Mutations in a minibinder against dihydroneopterin aldolase

A phenylalanine on a short helix is the most distinctive residue of this site on dihydroneopterin aldolase from Burkholderiales. The site also takes in nearby strands and a proline-containing loop.

Target sequence: MNTRTAPAARPDAPPPSLHHCRKLFLRRLEVQAQIGIHDFEQVAPQRLWIDVDLYVPYAQTTPARDQIDEVVDYDYVRAVVAERLAQGPIGLQETLCDDLAQRLLAHPGVQAVRLSTCKPDVYPDCDGVGVEVFHAKAEHPGAASA

Starting binder, 75 residues: GLRFTEEEFRAIRRFARRSPPKMRRNVEYFLEAAEEEGGAADRVERALRWLAERFGMGREFRELMRRLNRLRRRR

In silico complex, binder last:
């Protein structure tokens, strides 16, 4: 079940373990993707909308000189998506979401990723069907138990 | 499977233009794929049928298939 109605009391608040992170985001990145298990999805790519939130620590990503090499570049996110989609067909949105999130997490400046995909063109009676994931690098060793 | 001829592509494009926008977008992608890959006609036709059923275009799809079958008999 895909729901957008997660608790909304503090929609802008960072998750507890990410309060020291800046959020970098892309909203509704539109791509063409070869994705899906049904025959009609295997014939050709379809439109796919991708939302990305990257949580990047202030300590490592706060510019002192107003230079792009001091921050995580949103062009990096676009490149990761494009590179993964070029590697071939995907069956499940869950697979793509998990794989993209792991690839984005591999960047040393990224602590956590919220990422979703949405197929807007497969049902006439809804805006789209999608999957959303949240993945984070391990919290500081011992922090949760200390 | 067979490649679509130009007459067949035109028939499918006309069908797509009468379809809801979401369906039309998918059909246009199918036709691009079919131009790049020979022998795609069977896969595209199955995909069109599935979309037509989901988007309420079943009658129009059956009319399209009758037209495509007539065009193929002349080949």
């Amino acid at each position: 079940m895909n729901t957008r109605t997660a608790p909304a009391a503090r929609p802008d608040a960072p998750p507890p373990s990410l309060h020291h992170c800046r959020k970098l985001f892309l909203r509704r990145l539109e791509v063409q993707a070869q994705i899906g298990i049904h025959d009609f999805e295997q014939v050709a790519p379809q439109r796919l909308w991708i939302d990305v939130d990257l949580y990047v620590p202030y300590a490592q990503t706060t510019p002192a000189r107003d230079q792009i090499d001091e921050v995580v570049d949103y062009d990096y996110v676009r490149a990761v998506v494009a590179e993964r989609l070029a590697q071939g067909p995907i069956g499940l949105q869950e697979t793509l979401c998990d794989d993209l999130a792991q690839r984005l997490l591999a960047h040393p400046g990224v602590q956590a990723v919220r990422l979703s995909t949405c197929k807007p063109d497969v049902y006439p009676d809804c805006d789209g069907v999608g999957v959303e994931v949240f993945h984070a690098k391990a919290e500081h060793p011992g922090a949760a138990s200390a | 499977g067979l490649r679509f001829t130009e007459e067949e592509f035109r028939a499918i494009r006309r069908f797509a233009r009468r379809s809801p926008p979401k369906m039309r977008r998918n059909v246009e992608y199918f036709l691009e794929a079919a131009e790049e890959e020979g022998g795609a006609a069977d896969r595209v036709e199955r995909a069109l049928r599935w979309l037509a059923e989901r988007f309420g275009m079943g009658r129009e799809f059956r009319e399209l298939m009758r037209r495509l079958n007539r065009l193929r008999r002349r080949r």

The binder initially meets the target with its second and third helices. They face that phenylalanine, Phe40, the neighbouring Val43 and Ala44, the strand residues Gln32 and Arg47, and the loop from Pro120 to Asp127. All structures here are computed, as is every judgement of a mutation's effect on binding; nothing is measured. Each candidate is compared with its parent, the best design up to that point.

(1) K22I, in binder helix 2, is predicted to weaken binding greatly. The parent's Lys22 donates hydrogen bonds to the backbone of target Pro120, Tyr123 and Cys126 and lies against Asp121. Isoleucine has no ammonium group to offer these carbonyls, which probably explains the loss, although the candidate cannot be placed reliably on the target. Lys22 stays.

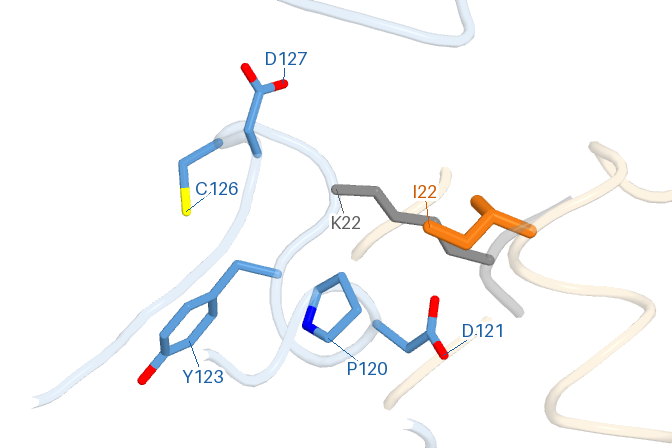
K22I beside target Pro120, Asp121, Tyr123 and Cys126, with the old side chain in gray, the new one in orange and target residues in blue. In every panel, a dashed line is a polar contact in that particular model; the text follows the consensus of the predictions, so the two can differ.

(2) R25Q in helix 2 and R54L in helix 3 together have a strongly negative predicted effect. Binder Arg25 forms a salt bridge with target Asp121, while binder Arg54 hydrogen-bonds to the backbone of Val122 and rests on Tyr123. The mutations remove both charged groups, and no dependable binding geometry emerges. Either could be responsible, and neither is kept.

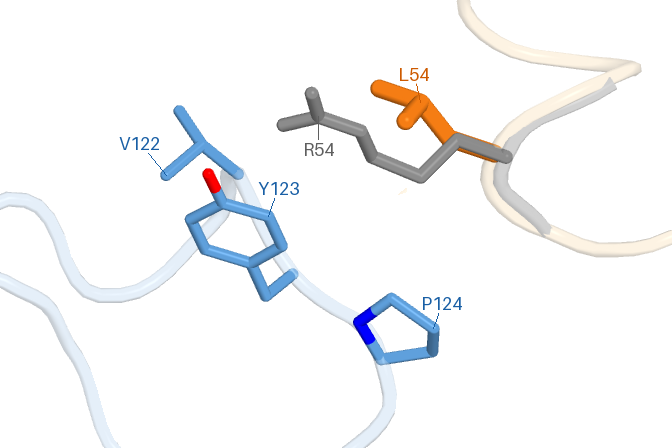
R54L overlaid on the parent's pose, with target Val122, Tyr123 and Pro124.

(3) With V44W in helix 3, predicted binding is essentially unchanged. Binder Val44 only grazes target Val43, and the tryptophan finds no consistent partner. Elsewhere, binder Tyr29 gains contact with target Arg47 and binder Trp50 with target His38, to no net benefit. Position 44 appears peripheral, and valine is retained.

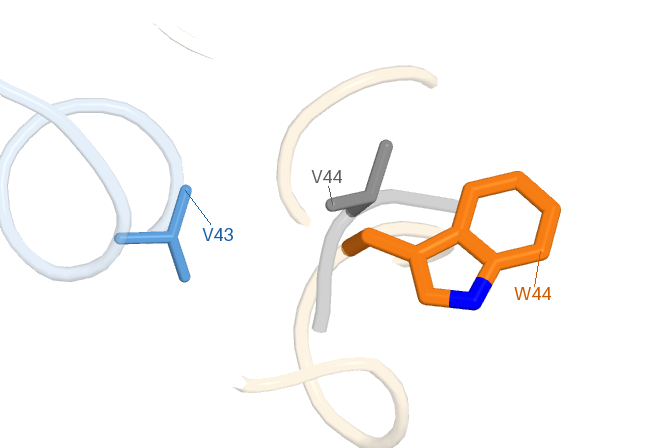
V44W and target Val43.

(4) K22A is predicted to diminish binding sharply. A methyl group cannot reproduce the lysine's hydrogen bonds to the target loop, and the binder's placement becomes uncertain. Since small alanine and bulky isoleucine both fare badly, the missing amine is a likelier cause than crowding. The parent stands.

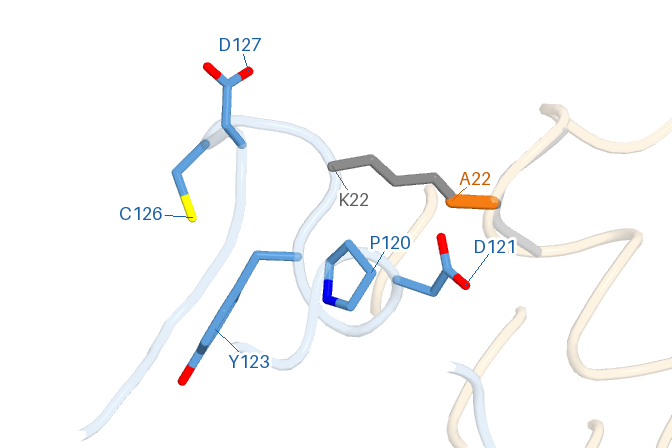
K22A overlaid on the parent's pose, with target Pro120, Asp121, Tyr123 and Cys126.

(5) The modelled interface deteriorates when R25T is combined with R43G. In the parent, Arg25 pairs with target Asp121 despite lying near the like-charged target Arg47, and binder Arg43 in helix 3 leans on target Val43. The candidate has no trustworthy pose. Loss of the salt bridge, loss of packing or a helix loosened by glycine could each contribute. Both arginines remain.

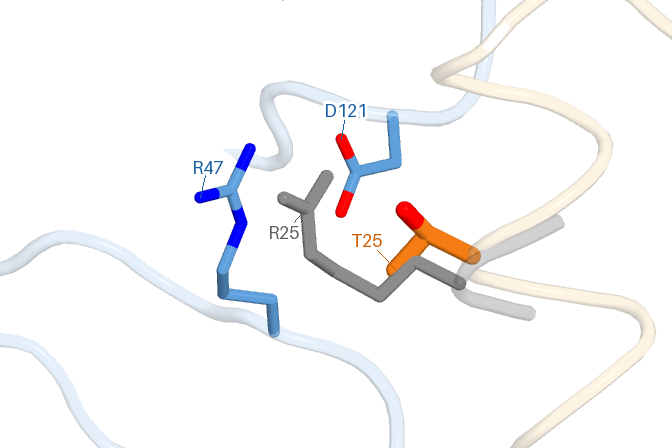
R25T with target Arg47 and Asp121.

(6) For A47I, in helix 3, the predicted effect is strongly negative. Binder Ala47 sits directly against the ring of target Phe40, whereas the isoleucine candidate settles into no reliable arrangement. The space seems to fit a methyl group, so a larger, branched side chain may hold the helix away from the target. Alanine is kept.

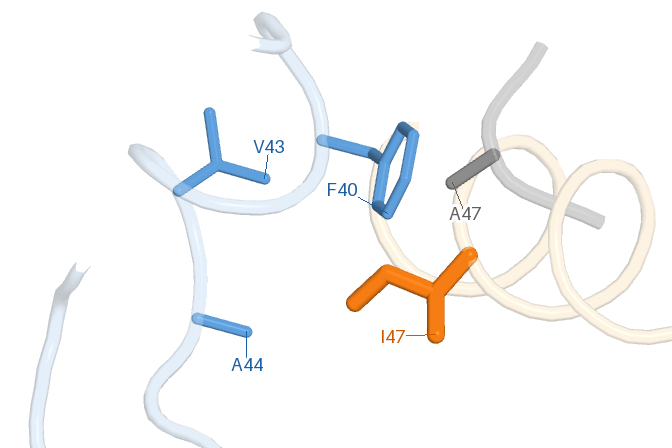
A47I with target Phe40, Val43 and Ala44.

(7) W50E, also in helix 3, is predicted to strengthen binding greatly. Binder Trp50 simply rests on target Phe40. Glu50 touches both Asp39 and Phe40 and hydrogen-bonds to their backbone. Amide groups at the start of a helix lack the usual helical partners, so a carboxylate can cap them, apparently outweighing repulsion from Asp39. Binder Arg54 also gains contact with Phe40, while binder Ala33 leaves target Ala44. This candidate becomes the parent.

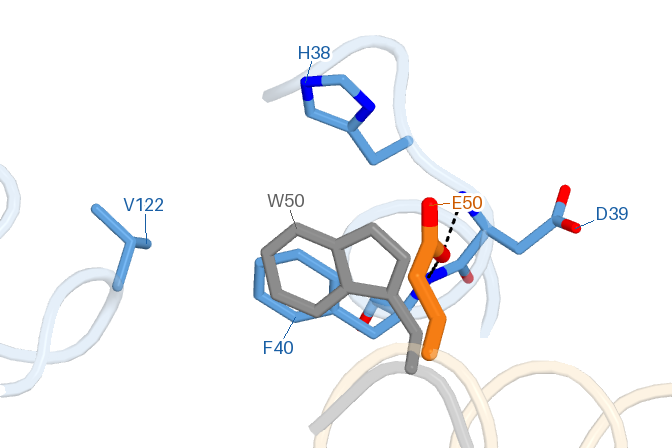
W50E with target His38, Asp39, Phe40 and Val122.

(8) E50G is predicted to diminish binding relative to the new parent. The glutamate's hydrogen bonds and packing with target Asp39 and Phe40 disappear, and glycine makes no lasting contact. This suggests that glutamate contributes something of its own beyond removing the tryptophan's bulk. Glu50 is retained.

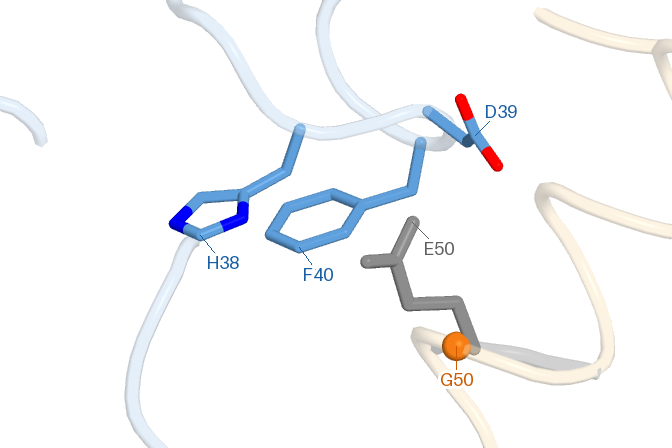
E50G with target His38, Asp39 and Phe40.

(9) E50D has a negative predicted effect. Aspartate keeps the hydrogen bond to the backbone of target Phe40 but loses the one to Asp39, while remaining near that residue's negative charge. Binder Arg54 also loses its bond to target Val122. The shorter side chain seems to bear the repulsion without completing the cap, and the parent is unchanged.

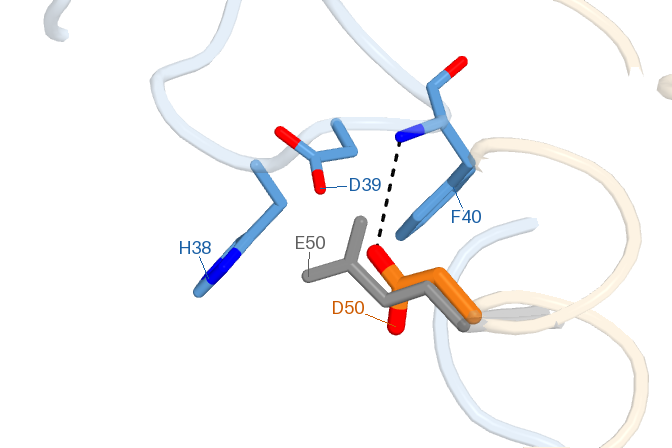
E50D with target His38, Asp39 and Phe40.

(10) With Y29N in helix 2 and G39V in the following loop, the modelled interface improves. Binder Tyr29 hydrogen-bonds to target Gln32 and lies against Gln32 and Gln46; the compact Asn29 bonds instead to the backbone of Pro45. Binder Val39 adds a nonpolar contact with target Val43 where glycine has no steady one. Either mutation could supply the gain, and both are carried forward.

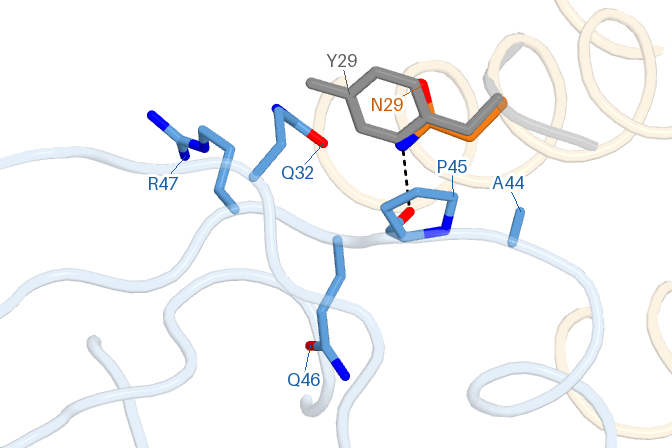
Y29N with target Gln32, Ala44, Pro45, Gln46 and Arg47.

(11) A47R is predicted to weaken binding severely. The parent's Ala47 touches target Phe40 and Val43, but arginine keeps only Phe40. Binder Arg43 trades its contact with Val43 for a salt bridge to target Asp39, and binder Glu50 loses its bond to the Asp39 backbone. The long side chain probably displaces helix 3, and added packing by binder Phe30 and Ala33 does not compensate. Ala47 stays.

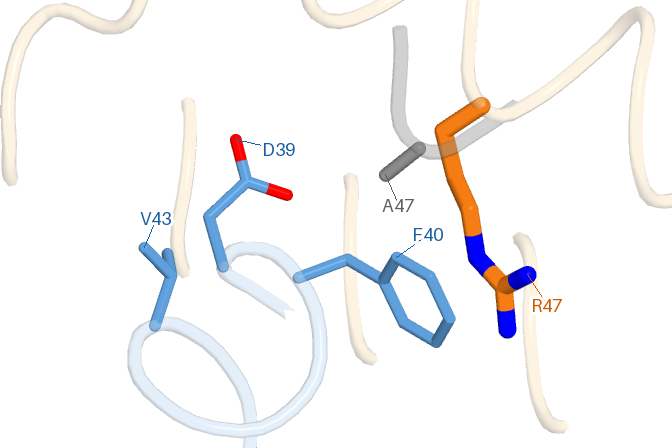
A47R with target Asp39, Phe40 and Val43.

(12) Pairing K22V with A47V has a large negative predicted effect. The first removes the amine that bonds to the target loop, and the second puts a branched side chain where alanine meets target Phe40 and Val43. The modelled complex is too uncertain to show new contacts. The result agrees with the single mutations at both positions but cannot be divided between them. Neither is adopted.

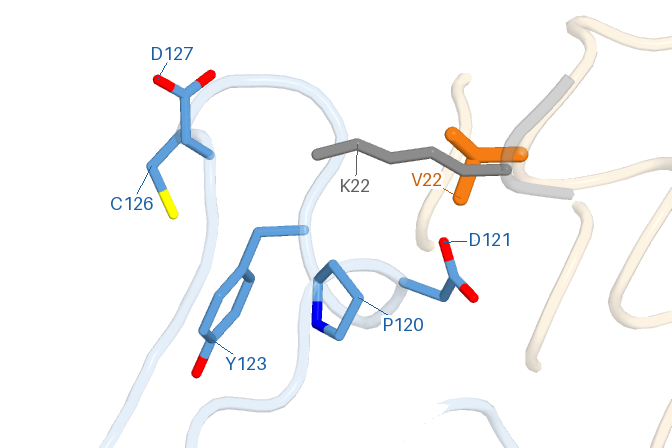
K22V with target Pro120, Asp121, Tyr123 and Cys126.

(13) N26H, in helix 2, is predicted to boost binding. Histidine preserves the asparagine's hydrogen bond to the backbone of target Asp121 and adds packing against Phe40, Gln46 and Asp121. Its ring plausibly helps by filling the space between the target's helix and loop. Among other shifts, binder Asn29 gains a hydrogen bond to target Gln32, while binder Arg54 loses its bond to Val122. His26 joins the parent.

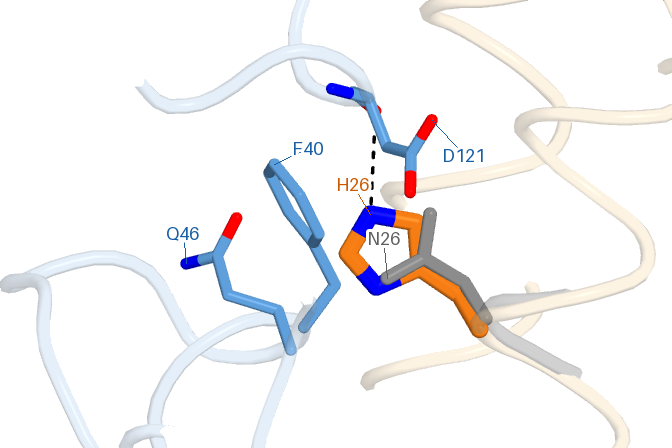
N26H with target Phe40, Gln46 and Asp121.

(14) The predicted effect of F30I, in helix 2, is neutral. Binder Phe30 covers target Phe40, Val43 and Ala44, whereas isoleucine reaches only Val43. Binder Val39 gains contact with Val43 as Ala47 loses it, and Arg54 recovers its bond to target Val122. These adjustments may offset the smaller nonpolar surface. The parent keeps Phe30.

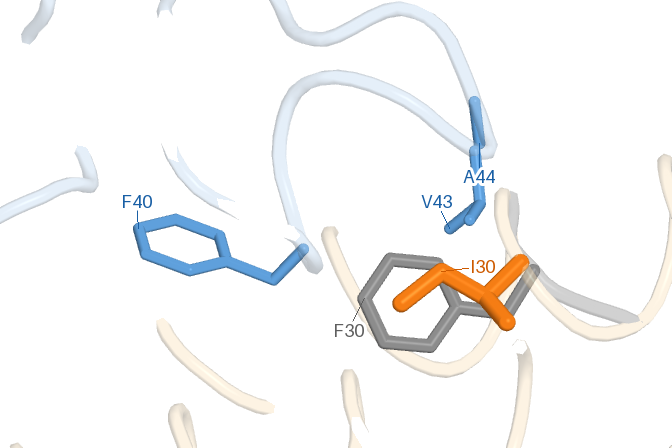
F30I with target Phe40, Val43 and Ala44.

(15) When R46D and L51E are made together in helix 3, the modelled interface deteriorates markedly. Binder Arg46 only brushes target Asp39, and Asp46 has no stable contact. Glu51 still touches target Phe40, as leucine does, but brings a charge to a nonpolar surface. Binder Glu50 loses its hydrogen bond and packing with Asp39. Burying a carboxylate and adding negative charge near Asp39 are both plausible costs, and the pair is dropped.

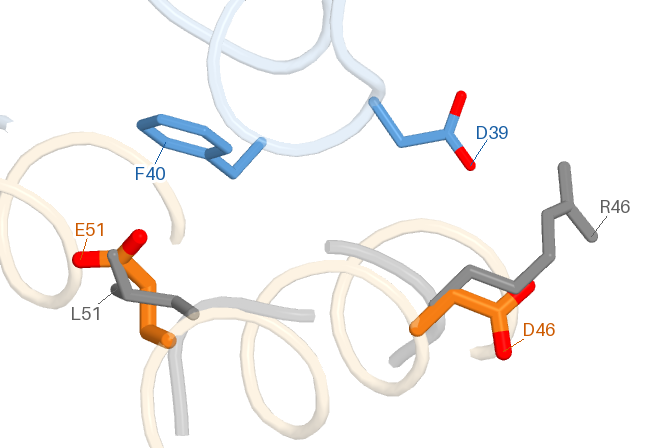
L51E and R46D with target Asp39 and Phe40.

(16) I12V, in helix 1, leaves predicted binding about the same. Neither side chain makes a persistent contact with the target, so trimming a carbon here would be expected to matter little. Binder Arg54 regains its hydrogen bond to target Val122 without evident benefit. Ile12 remains.

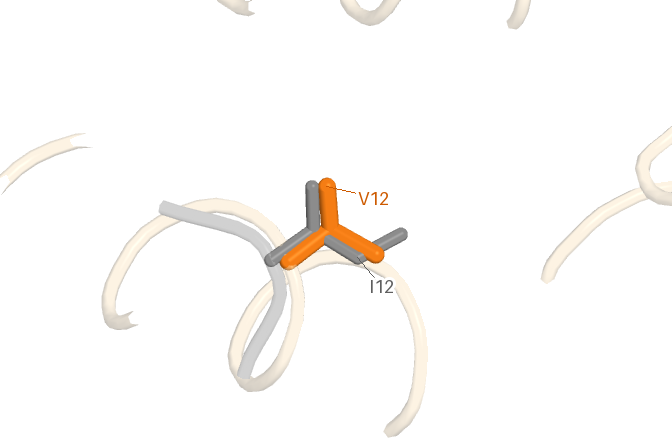
I12V, with no target residue close enough to be drawn.

(17) A47L is predicted to diminish binding greatly. Leucine keeps the alanine's contacts with target Phe40 and Val43 and also reaches Asp39, which gains a salt bridge to binder Arg43. However, binder Glu50 loses its bond to the Asp39 backbone, as it does with A47R, and binder Asn29 loses its bond to target Gln32. Extra bulk again appears to disturb the surrounding fit, and alanine is retained.

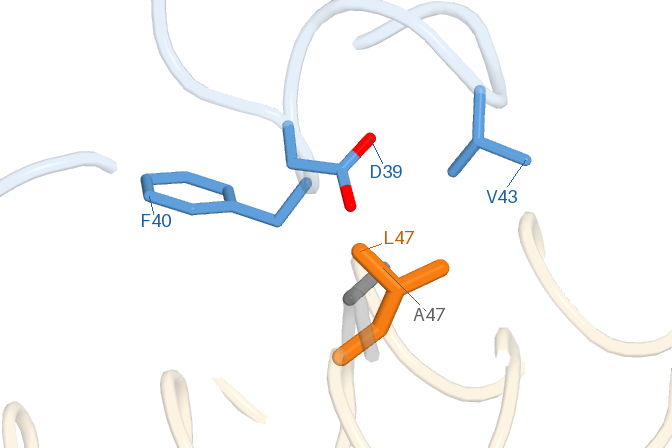
A47L with target Asp39, Phe40 and Val43.

(18) H26N together with F55Y, in helix 3, is predicted to weaken binding sharply. Binder Asn26 keeps the bond to the backbone of target Asp121 but gives up the histidine's packing. Binder Phe55 lies against target Val122, Tyr123 and Pro124; tyrosine retains only Pro124 and adds a bond to the Asp121 backbone. Candidate 13 implies that the reversal at position 26 explains part of the loss, and the hydroxyl may add to it by shifting the ring. Neither mutation is kept.

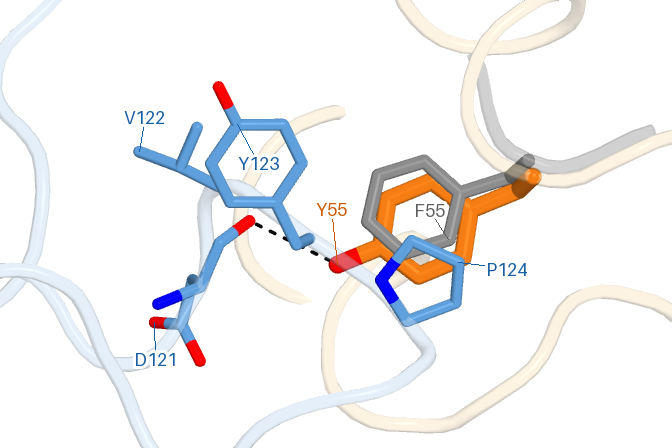
F55Y with target Asp121, Val122, Tyr123 and Pro124.

The best design overall is candidate 13, which carries N26H, Y29N, G39V and W50E. Its interface is modelled with confidence, and its predicted binding is far stronger than that of the starting design.

Final sequence: GLRFTEEEFRAIRRFARRSPPKMRRHVENFLEAAEEEGVAADRVERALRELAERFGMGREFRELMRRLNRLRRRR

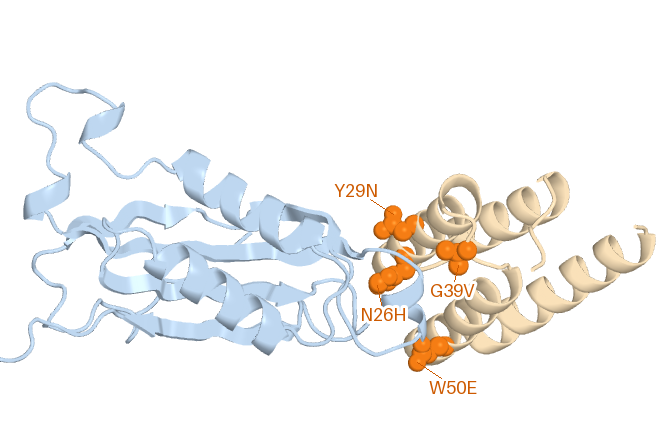
The whole final complex, with the target in pale blue, the binder in pale orange and side chains that differ from the start as orange spheres.

The predictions favor a binder whose polar side chains reach the target's backbone. Binder Lys22 supplies an amine to the carbonyls of target Pro120, Tyr123 and Cys126. Binder Glu50 meets the backbone of Asp39 and Phe40, where it does better than aspartate, glycine or tryptophan. Binder His26 combines a backbone bond at Asp121 with ring packing. Asn29, which bonds to target Pro45 and Gln32, is supported only jointly with Val39, and the evidence for binder Arg25, Arg43 and Arg54 likewise comes from paired mutations.

Around target Phe40 and Val43, the models favor close nonpolar packing: a small alanine at binder position 47, phenylalanine or isoleucine at 30, and probably leucine at 51. Phenylalanine at 55 appears to suit the target surface from Val122 to Pro124. The changes they disfavor are a nonpolar replacement for Lys22, a shorter side chain at Glu50, added bulk at position 47 and, less certainly, further acidic residues beside target Asp39 and Phe40.